Swaps in a minibinder against a DHHW family protein

The target was a DHHW family protein from Bacillota, possibly a single domain of it.

Target sequence: MSFFLRRMSIYYKTDHHWTSKGAFYAYKRLGESMGFYPHGNDYFDIKEVTDSFYGSLYSKGRFRNIKGDSIELYIPKKSENCTVEYYDEKKISNSLYNMESLKEKDKYTVFLNGNHSLLKINTDISNSKKLLIIKDSYANSLVPFLTGHYNEIYMIDLRYFNEDLSKFIKENNIDDTLILYNVKTFFEDNSIEKISW

Starting binder, 77 residues: MSESDKIKVLIVIDEVYKDENGEERERLVELPGDFATLEEFEEAIDELYEKYPEVKGVPLQAVINGFRQVEEMLKER

Predicted structure:
């Protein structure tokens, strides 16, 4: 009982991703590696936005009487303005969150509208610092924590990246580069043959 | 903080293990470092496989490709 509850606090029980709490722990550890002082719990209001998330692990089994997962967003108590440019869709959003995803099956795409070949987050942080993240889907729930520390954040998902974007990225004078991957899914799922690169 | 042209890397591995009391715990395994070259990064990957054999055999090709692209960008500065 107790070890099951500890696992569920860091990872969803019905989906392979970490929870926002798990992402928050990773964010706090990133502060030491990347040279910023991470915000603590009291900087955020934690908002449950659904309690009916049935993710990728649920669809593979015959689950009965299993409650869905809760998705929580960590929202800064101070208002922070962000815009997100989705280059692959040629769209701009005023939010890190696609709340329409909560009406759909894959509710994890509430974070940054899922995976995109290239997106850019603009913040109102005045330090002029620019971050490049090369990532998988785990980064999507972590990046909202990083918007308090960088003026611009670029995210590249190499699974969909097939253009020469180095000229674009070079012109933006990146200060920090983060390569962020969770590799557990590759171990457990033997998933390389399932994921076209 | 940004005086180095090195790439900061975080590779996150979710590891479930049992402590001295037999209780399951989780930890985030990080590849620490600033790397100037892909060769340095590949050596750090080899060390990661030695420290955490449970990740051995996972092809990190997407991560290596990302590093290569950033390395080329930094060389053009």
């Amino acid at each position: 009982m107790s070890f099951f509850l500890r696992r569920m606090s860091i990872y969803y029980k019905t989906d392979h991703h970490w929870t926002s709490k798990g992402a928050f722990y990773a964010y706090k550890r990133l502060g030491e590696s990347m040279g910023f002082y991470p915000h603590g719990n009291d900087y955020f209001d934690i908002k449950e936005v659904t309690d009916s998330f049935y993710g990728s692990l649920y669809s593979k089994g015959r689950f009965r009487n299993i409650k869905g997962d809760s998705i929580e967003l960590y929202i800064p108590k101070k208002s922070e303005n962000c815009t997100v440019e989705y280059y692959d869709e040629k769209k701009i959003s005023n939010s890190l969150y696609n709340m329409e995803s909560l009406k759909e099956k894959d509710k994890y795409t509430v974070f940054l509208n899922g995976n995109h070949s290239l997106l850019k987050i603009n913040t109102d942080i005045s330090n002029s610092k620019k971050l490049l993240i090369i990532k998988d889907s785990y980064a999507n729930s972590l990046v909202p924590f990083l918007t308090g520390h960088y003026n611009e954040i670029y995210m590249i998902d190499l699974r969909y990246f097939n253009e020469d974007l180095s000229k674009f990225i070079k012109e933006n004078n990146i200060d920090d580069t983060l390569i962020l991957y969770n590799v557990k899914t590759f171990f457990e799922d033997n998933s390389i043959e399932k994921i076209s690169w | 903080m940004s005086e180095s042209d090195k790439i900061k890397v975080l590779i996150v591995i979710d590891e479930v293990y049992k402590d001295e009391n037999g209780e399951e715990r989780e930890r985030l395994v990080e590849l620490p470092g600033d790397f100037a070259t892909l060769e340095e990064f590949e050596e750090a990957i080899d060390e990661l496989y030695e420290k955490y054999p449970e990740v051995k055999g996972v092809p990190l090709q997407a991560v290596i490709n990302g590093f290569r692209q950033v390395e080329e960008m930094l060389k053009e500065r």

Every structure and every verdict on binding here was computed rather than measured.

1. E54R reversed the charge of a binder loop residue. The starting design could not be placed reliably on the target, so E54 had no assignable partners. Predicted affinity was about the same, and the starting design remained the running best. The mutant also lacked a dependable pose, leaving no contacts to interpret.

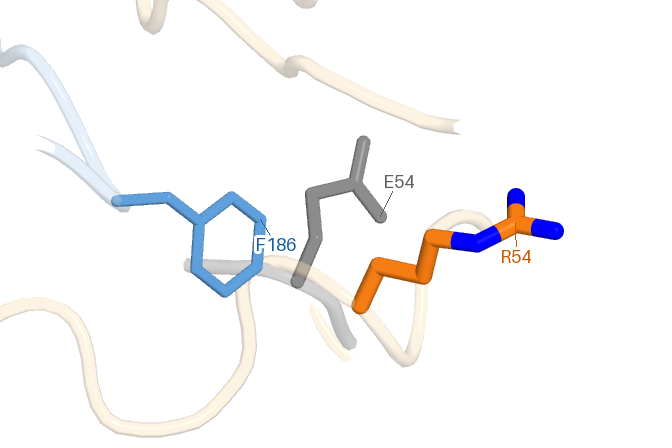
E54R near target F186, with the old side chain in gray, the new one in orange and the target in blue. Only one of the repeated predictions is pictured each time, with dashes for its possible hydrogen bonds; a bond that most other predictions lack is treated as absent in the text.

2. I7K/R77M put a charge into the binder's first strand and removed one from its last residue, neither of which had known contacts. The pair was predicted to be harmful and was dropped. With the binder's placement still uncertain, no contact explained the decline.

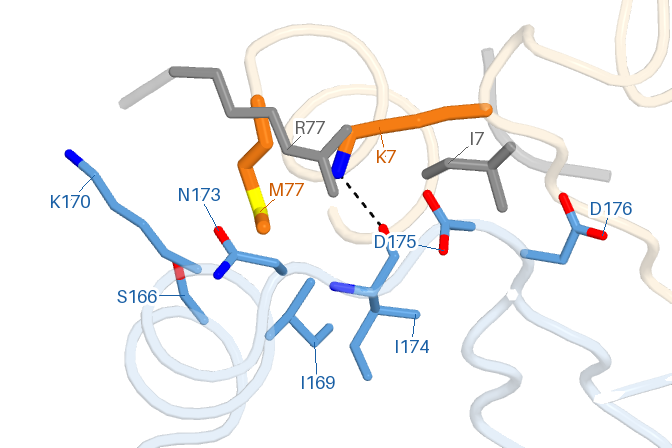
I7K/R77M with target S166, I169, K170 and N173 to D176.

3. P32L replaced a proline in the binder's second strand, again without known partners. The modelled interaction got far stronger, and the mutant became the running best. The binder now had a defined pose, with L32 against R29 and S33 on a target helix. Leucine probably helped both by covering that helix with a larger nonpolar side chain and by restoring the backbone NH that proline lacks, which suits a strand.

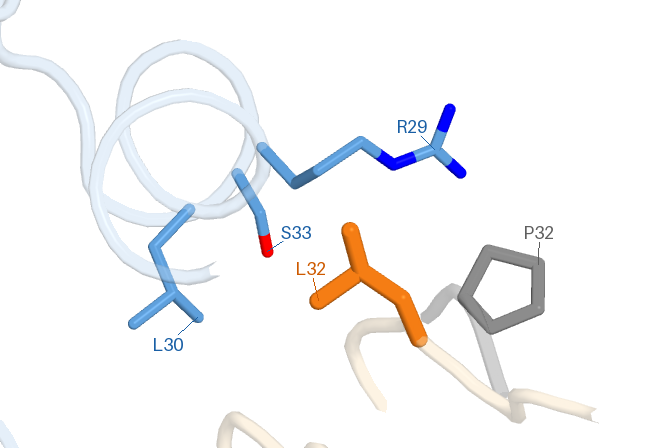
P32L beside target R29, L30 and S33.

4. L10F/L60Y exchanged two binder leucines for aromatics. L10, in the first strand, had rested on target L30 and L180 and made backbone hydrogen bonds with I179 and Y181; the loop residue L60 had only grazed target V183. Predicted affinity was lower, and both leucines stayed. The binder adopted a different pose, with F10 on target Y25, A26 and R29, its strand pairing gone, and Y60 without a lasting partner. The ring may have been too bulky for leucine's site, although the swaps were not tested separately.

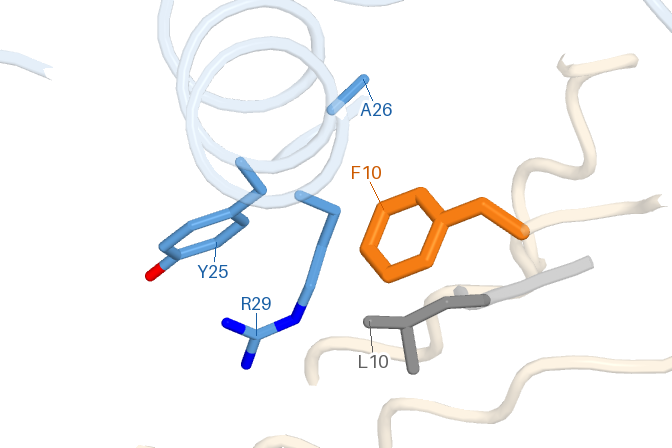
L10F with target Y25, A26 and R29, the old binder superimposed on the new pose.

5. G66A/E72K altered the binder's second helix. G66 had been in marginal contact with target I134, L158 and I179, while E72 had no regular target partner. The modelled interface improved, and both swaps entered the running best. A66 sat against target I179 and Y181, whereas K72 remained unengaged. A methyl group could fill a small hydrophobic gap and steady the helix better than glycine, but a contribution from the charge reversal could not be excluded.

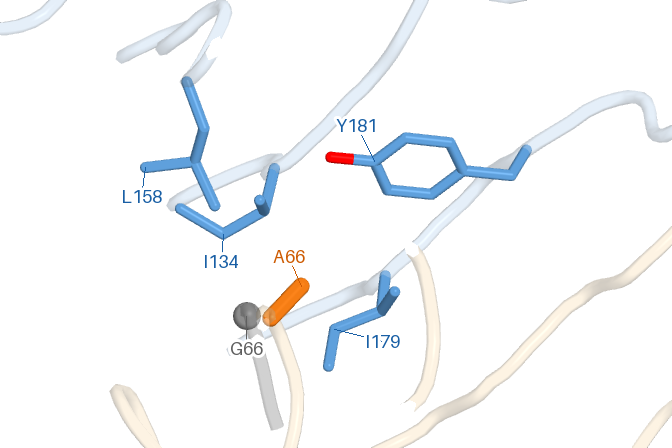
G66A among target I134, L158, I179 and Y181.

6. V12I lengthened a residue in the binder's first strand whose backbone had hydrogen-bonded with target Y181, N182 and V183. The swap was predicted to be harmless, with no gain, and was not kept. I12 preserved those bonds and added packing against target W18 and N182. This position seemed to contribute mainly through its backbone, which either β-branched residue could present.

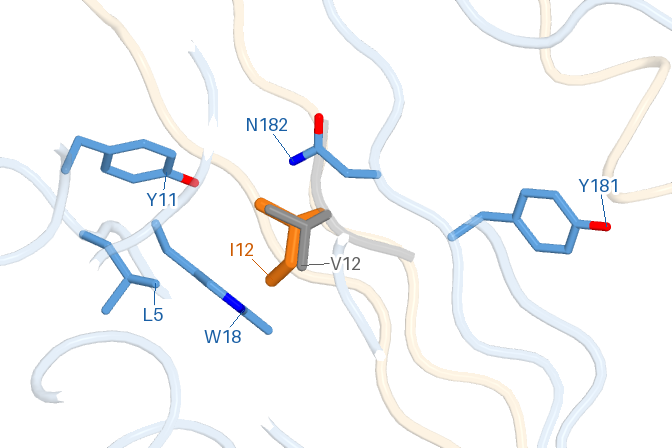
V12I with target Y11, W18, Y181 and N182.

7. A66R/M73L changed two residues in the binder's second helix. A66 had contacted target I179 and Y181, and M73 had lain on target S166 and I169. The modelled interaction got much weaker, and the running best stood. In a shifted pose, R66 met target F186 and F187, and L73 met L165 and I195. Binder I13 gained target V183, but binder D14 and V16 lost their backbone bonds to the target strand, and binder R25 approached the like-charged target R7. A long, charged arginine probably could not fit alanine's hydrophobic niche, though M73L may have shared the blame.

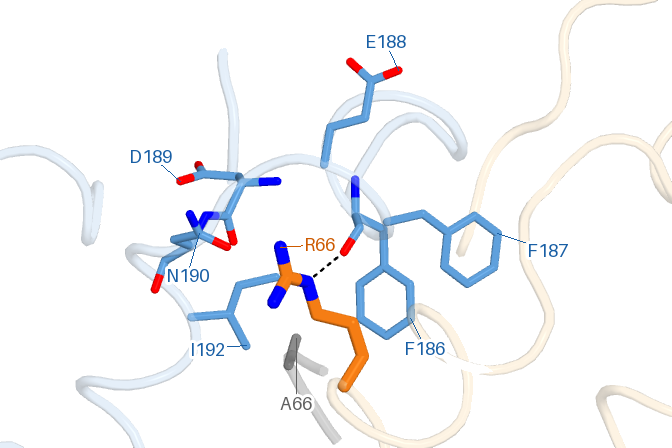
A66R near target F186, F187, E188 and D189, with the old binder overlaid on the new pose.

8. E15N/K72E neutralized binder E15, a first-strand residue lying against target F187, and restored glutamate at position 72, where lysine had no persistent contact. Predicted affinity hardly moved, and neither swap was retained. N15 still touched F187, and E72 found no partner. Binder P59 gained packing on target V183 while binder L32 lost target S33. Neither original charge appeared essential, unless the two effects cancelled.

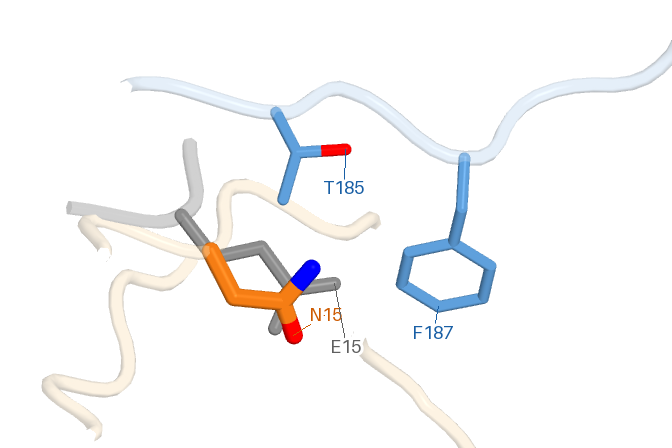
E15N beside target T185 and F187.

9. L10W/P59Y introduced two large rings into the binder. L10 had sat on target L30 and L180, and the loop residue P59 had brushed V183 and W197. The pair was predicted to impair binding severely and was discarded. W10 kept leucine's contacts and backbone bonds and also reached target A26 and R29, while Y59 lay on V183. However, the pose shifted: binder E26 met target R7, and binder V16 lost its backbone bond to T185 and its packing on F186. As with phenylalanine, bulk at position 10 may have displaced the strand, although losing the loop proline could also have mattered.

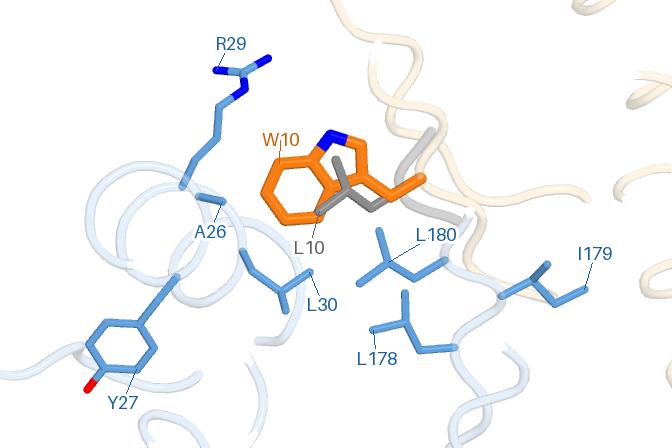
L10W among target A26, R29, L30, I179 and L180.

10. R27H replaced an arginine in the binder's second strand that had no sustained contact with the target. The modelled interaction was about as strong as before, so R27 stayed. H27 reached target F3, near the chain's beginning, but this peripheral contact apparently added little.

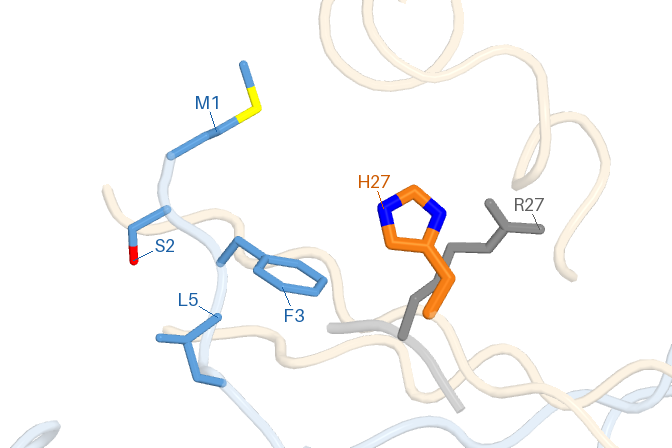
R27H near target M1, S2, F3 and L5.

11. K8R/D14A changed two charged residues in the binder's first strand. K8 had hydrogen-bonded to target S33, lain along S33, M34 and L178, and paired its backbone with T177 and I179. D14 had paired with target V183 and T185 and formed a salt bridge with K184. Predicted affinity was far lower, and the mutant was set aside. R8 kept everything except the T177 backbone bond. A14 retained its pairing and touched target Y11 and K184, without the salt bridge, and binder L28 gained target I10. Looser strand pairing, loss of the aspartate, or both may have been responsible.

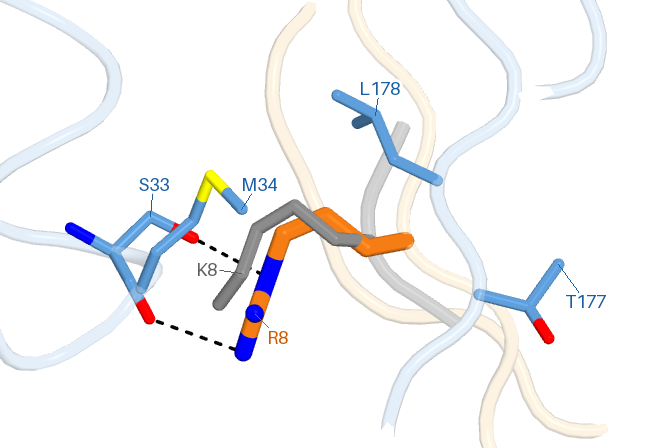
K8R with target S33, M34, T177 and L178.

12. K8E reversed the charge of the same binder lysine, which had lain across target S33, M34 and L178. It was predicted to be harmless, and the running best was unchanged. E8 kept that packing, a hydrogen bond to S33 and both backbone partners, suggesting that positive charge was unnecessary here. Binder D14 and E26 both lost salt bridges to target K184 without evident cost, so a missing bridge alone was an unlikely explanation for the previous mutant.

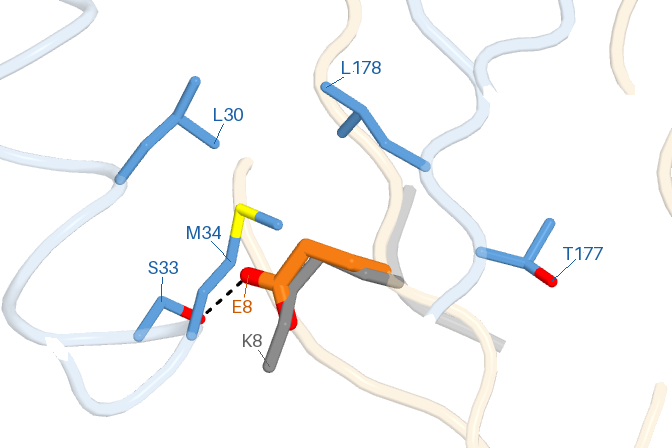
K8E with target L30, S33, M34, T177 and L178.

13. V16L enlarged a residue late in the binder's first strand, where valine had touched target F186 and paired its backbone with T185. The modelled interface was of similar quality, and valine was kept. L16 added packing on target K184 and a backbone bond with F187. There seemed to be room for leucine, but the extra contacts did not explain the level result.

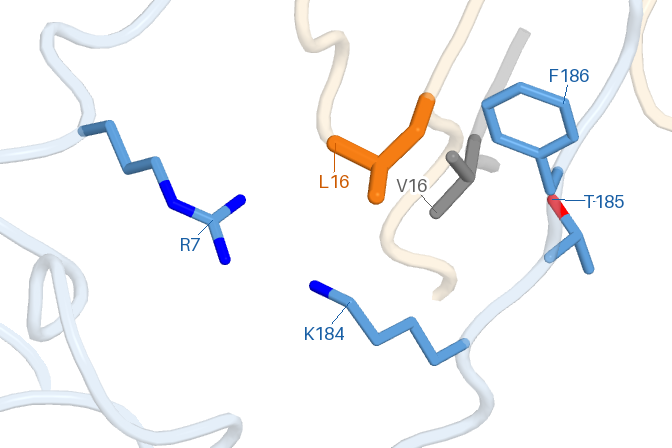
V16L near target R7, K184, T185 and F186.

14. Y49F/V63P made one swap in each binder helix. Y49, in the first, had no stable target contact, and V63, in the second, had leaned on target Y181. The pair was predicted to be helpful and was carried forward. F49 stayed off the interface, P63 kept the Y181 contact, and binder A62 joined it there. Proline often suits the first turn of a helix and packs well on aromatic rings, so it may have seated the helix better; an internal effect of F49 was also possible.

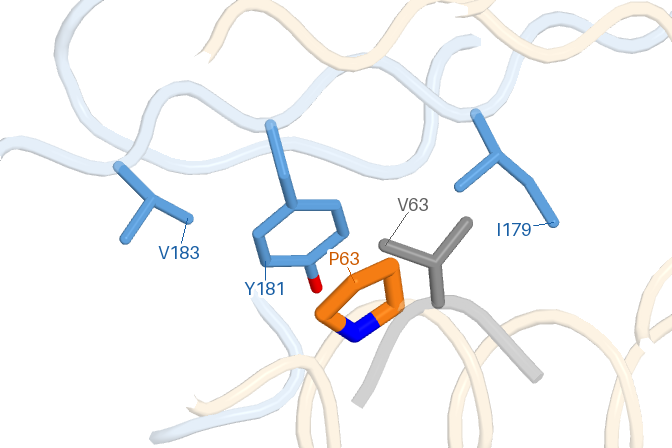
V63P beside target I179, Y181 and V183.

15. P63R replaced the binder's new proline, which had rested against target Y181. The modelled interface deteriorated sharply, and P63 remained in the running best. The mutant could no longer be positioned with confidence. Since valine and proline had both supported a pose, this site probably needed a compact nonpolar residue and could not accommodate a long, charged one.

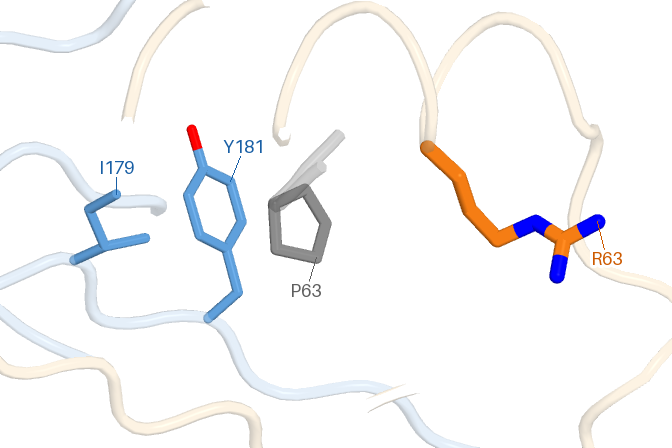
P63R with target I179 and Y181, the mutant superimposed on the earlier design's pose.

16. E15V/V58A changed the binder's first strand and a loop. E15 had contacted target F187, and V58 had touched V183 and T185. Predicted affinity was higher, and this mutant became the running best. V15 and A58 both lay against target T185, while binder I13, V16 and E54 gained packing on target V183, K184 and F187, respectively. Valine favors strands more than glutamate or the earlier asparagine does, and a smaller residue at 58 may have let its neighbors settle closer. Neither swap could be credited alone.

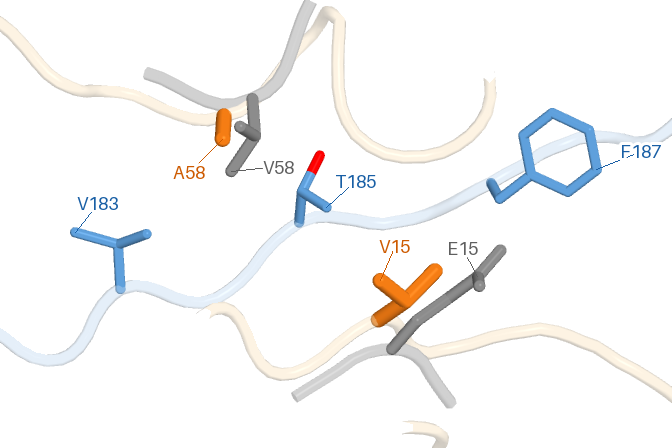
E15V/V58A with target V183, T185 and F187.

17. K8L/I13L placed two leucines in the binder's first strand. K8 had hydrogen-bonded to target S33 and packed along S33, M34 and L178, and I13 had touched target V183. The pair was predicted to leave binding about the same and was not adopted. L8 lost the S33 hydrogen bonds but kept the packing and backbone pairing, and L13 stayed on V183. Binder V15 and P59 gained target F187 and T185, while binder V16 and E54 lost K184 and F187. Position 8 again seemed to depend on packing and pairing more than on its polar tip.

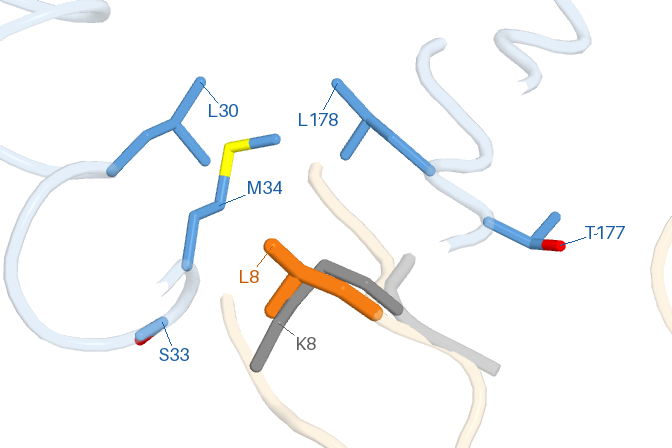
K8L among target L30, S33, M34, T177 and L178.

The best design overall was mutant 16, carrying E15V/P32L/Y49F/V58A/V63P/G66A/E72K. Its interface was modelled with confidence, and its predicted affinity was far higher than that of the starting design.

Final binder: MSESDKIKVLIVIDVVYKDENGEERERLVELLGDFATLEEFEEAIDELFEKYPEVKGAPLQAPINAFRQVEKMLKER

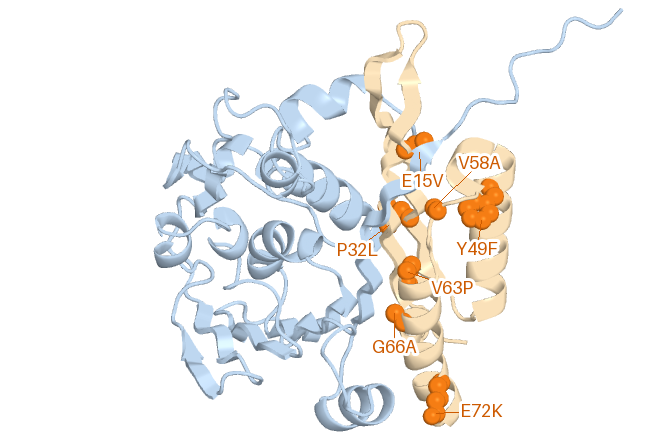
The final complex, with the target in pale blue, the binder in pale orange and side chains that differ from the start as orange spheres.

The predictions favored a binder that paired a strand with the target's T177 to F187 stretch, through the backbone of binder positions 8, 10, 12, 14 and 16. Leucine suited position 10, against target L30 and L180. Position 8 accepted lysine, glutamate or leucine, position 12 valine or isoleucine, and position 16 valine or leucine. Valine at 15 together with alanine at 58 was favored beside target T185.

Two further patches supported that strand. Leucine at binder position 32, against target R29 and S33, gave the one large predicted gain, and nearby binder E30 formed a salt bridge with R29. On the binder's second helix, the favored designs had compact nonpolar residues facing target I179 and Y181, proline at 63 and alanine at 66, although each arrived with another swap. Farther along, binder Q69, V70 and M73 covered the target helix bearing L165, S166 and I169.

The predictions argued against proline at binder position 32 and arginine at 63. On the less certain evidence of paired swaps, they also disfavored arginine at 66, aromatic rings at 10, K8R/D14A and I7K/R77M. Extra contacts alone often brought no predicted benefit, whereas mutants that lost backbone bonds to the target strand consistently had lower predicted affinity.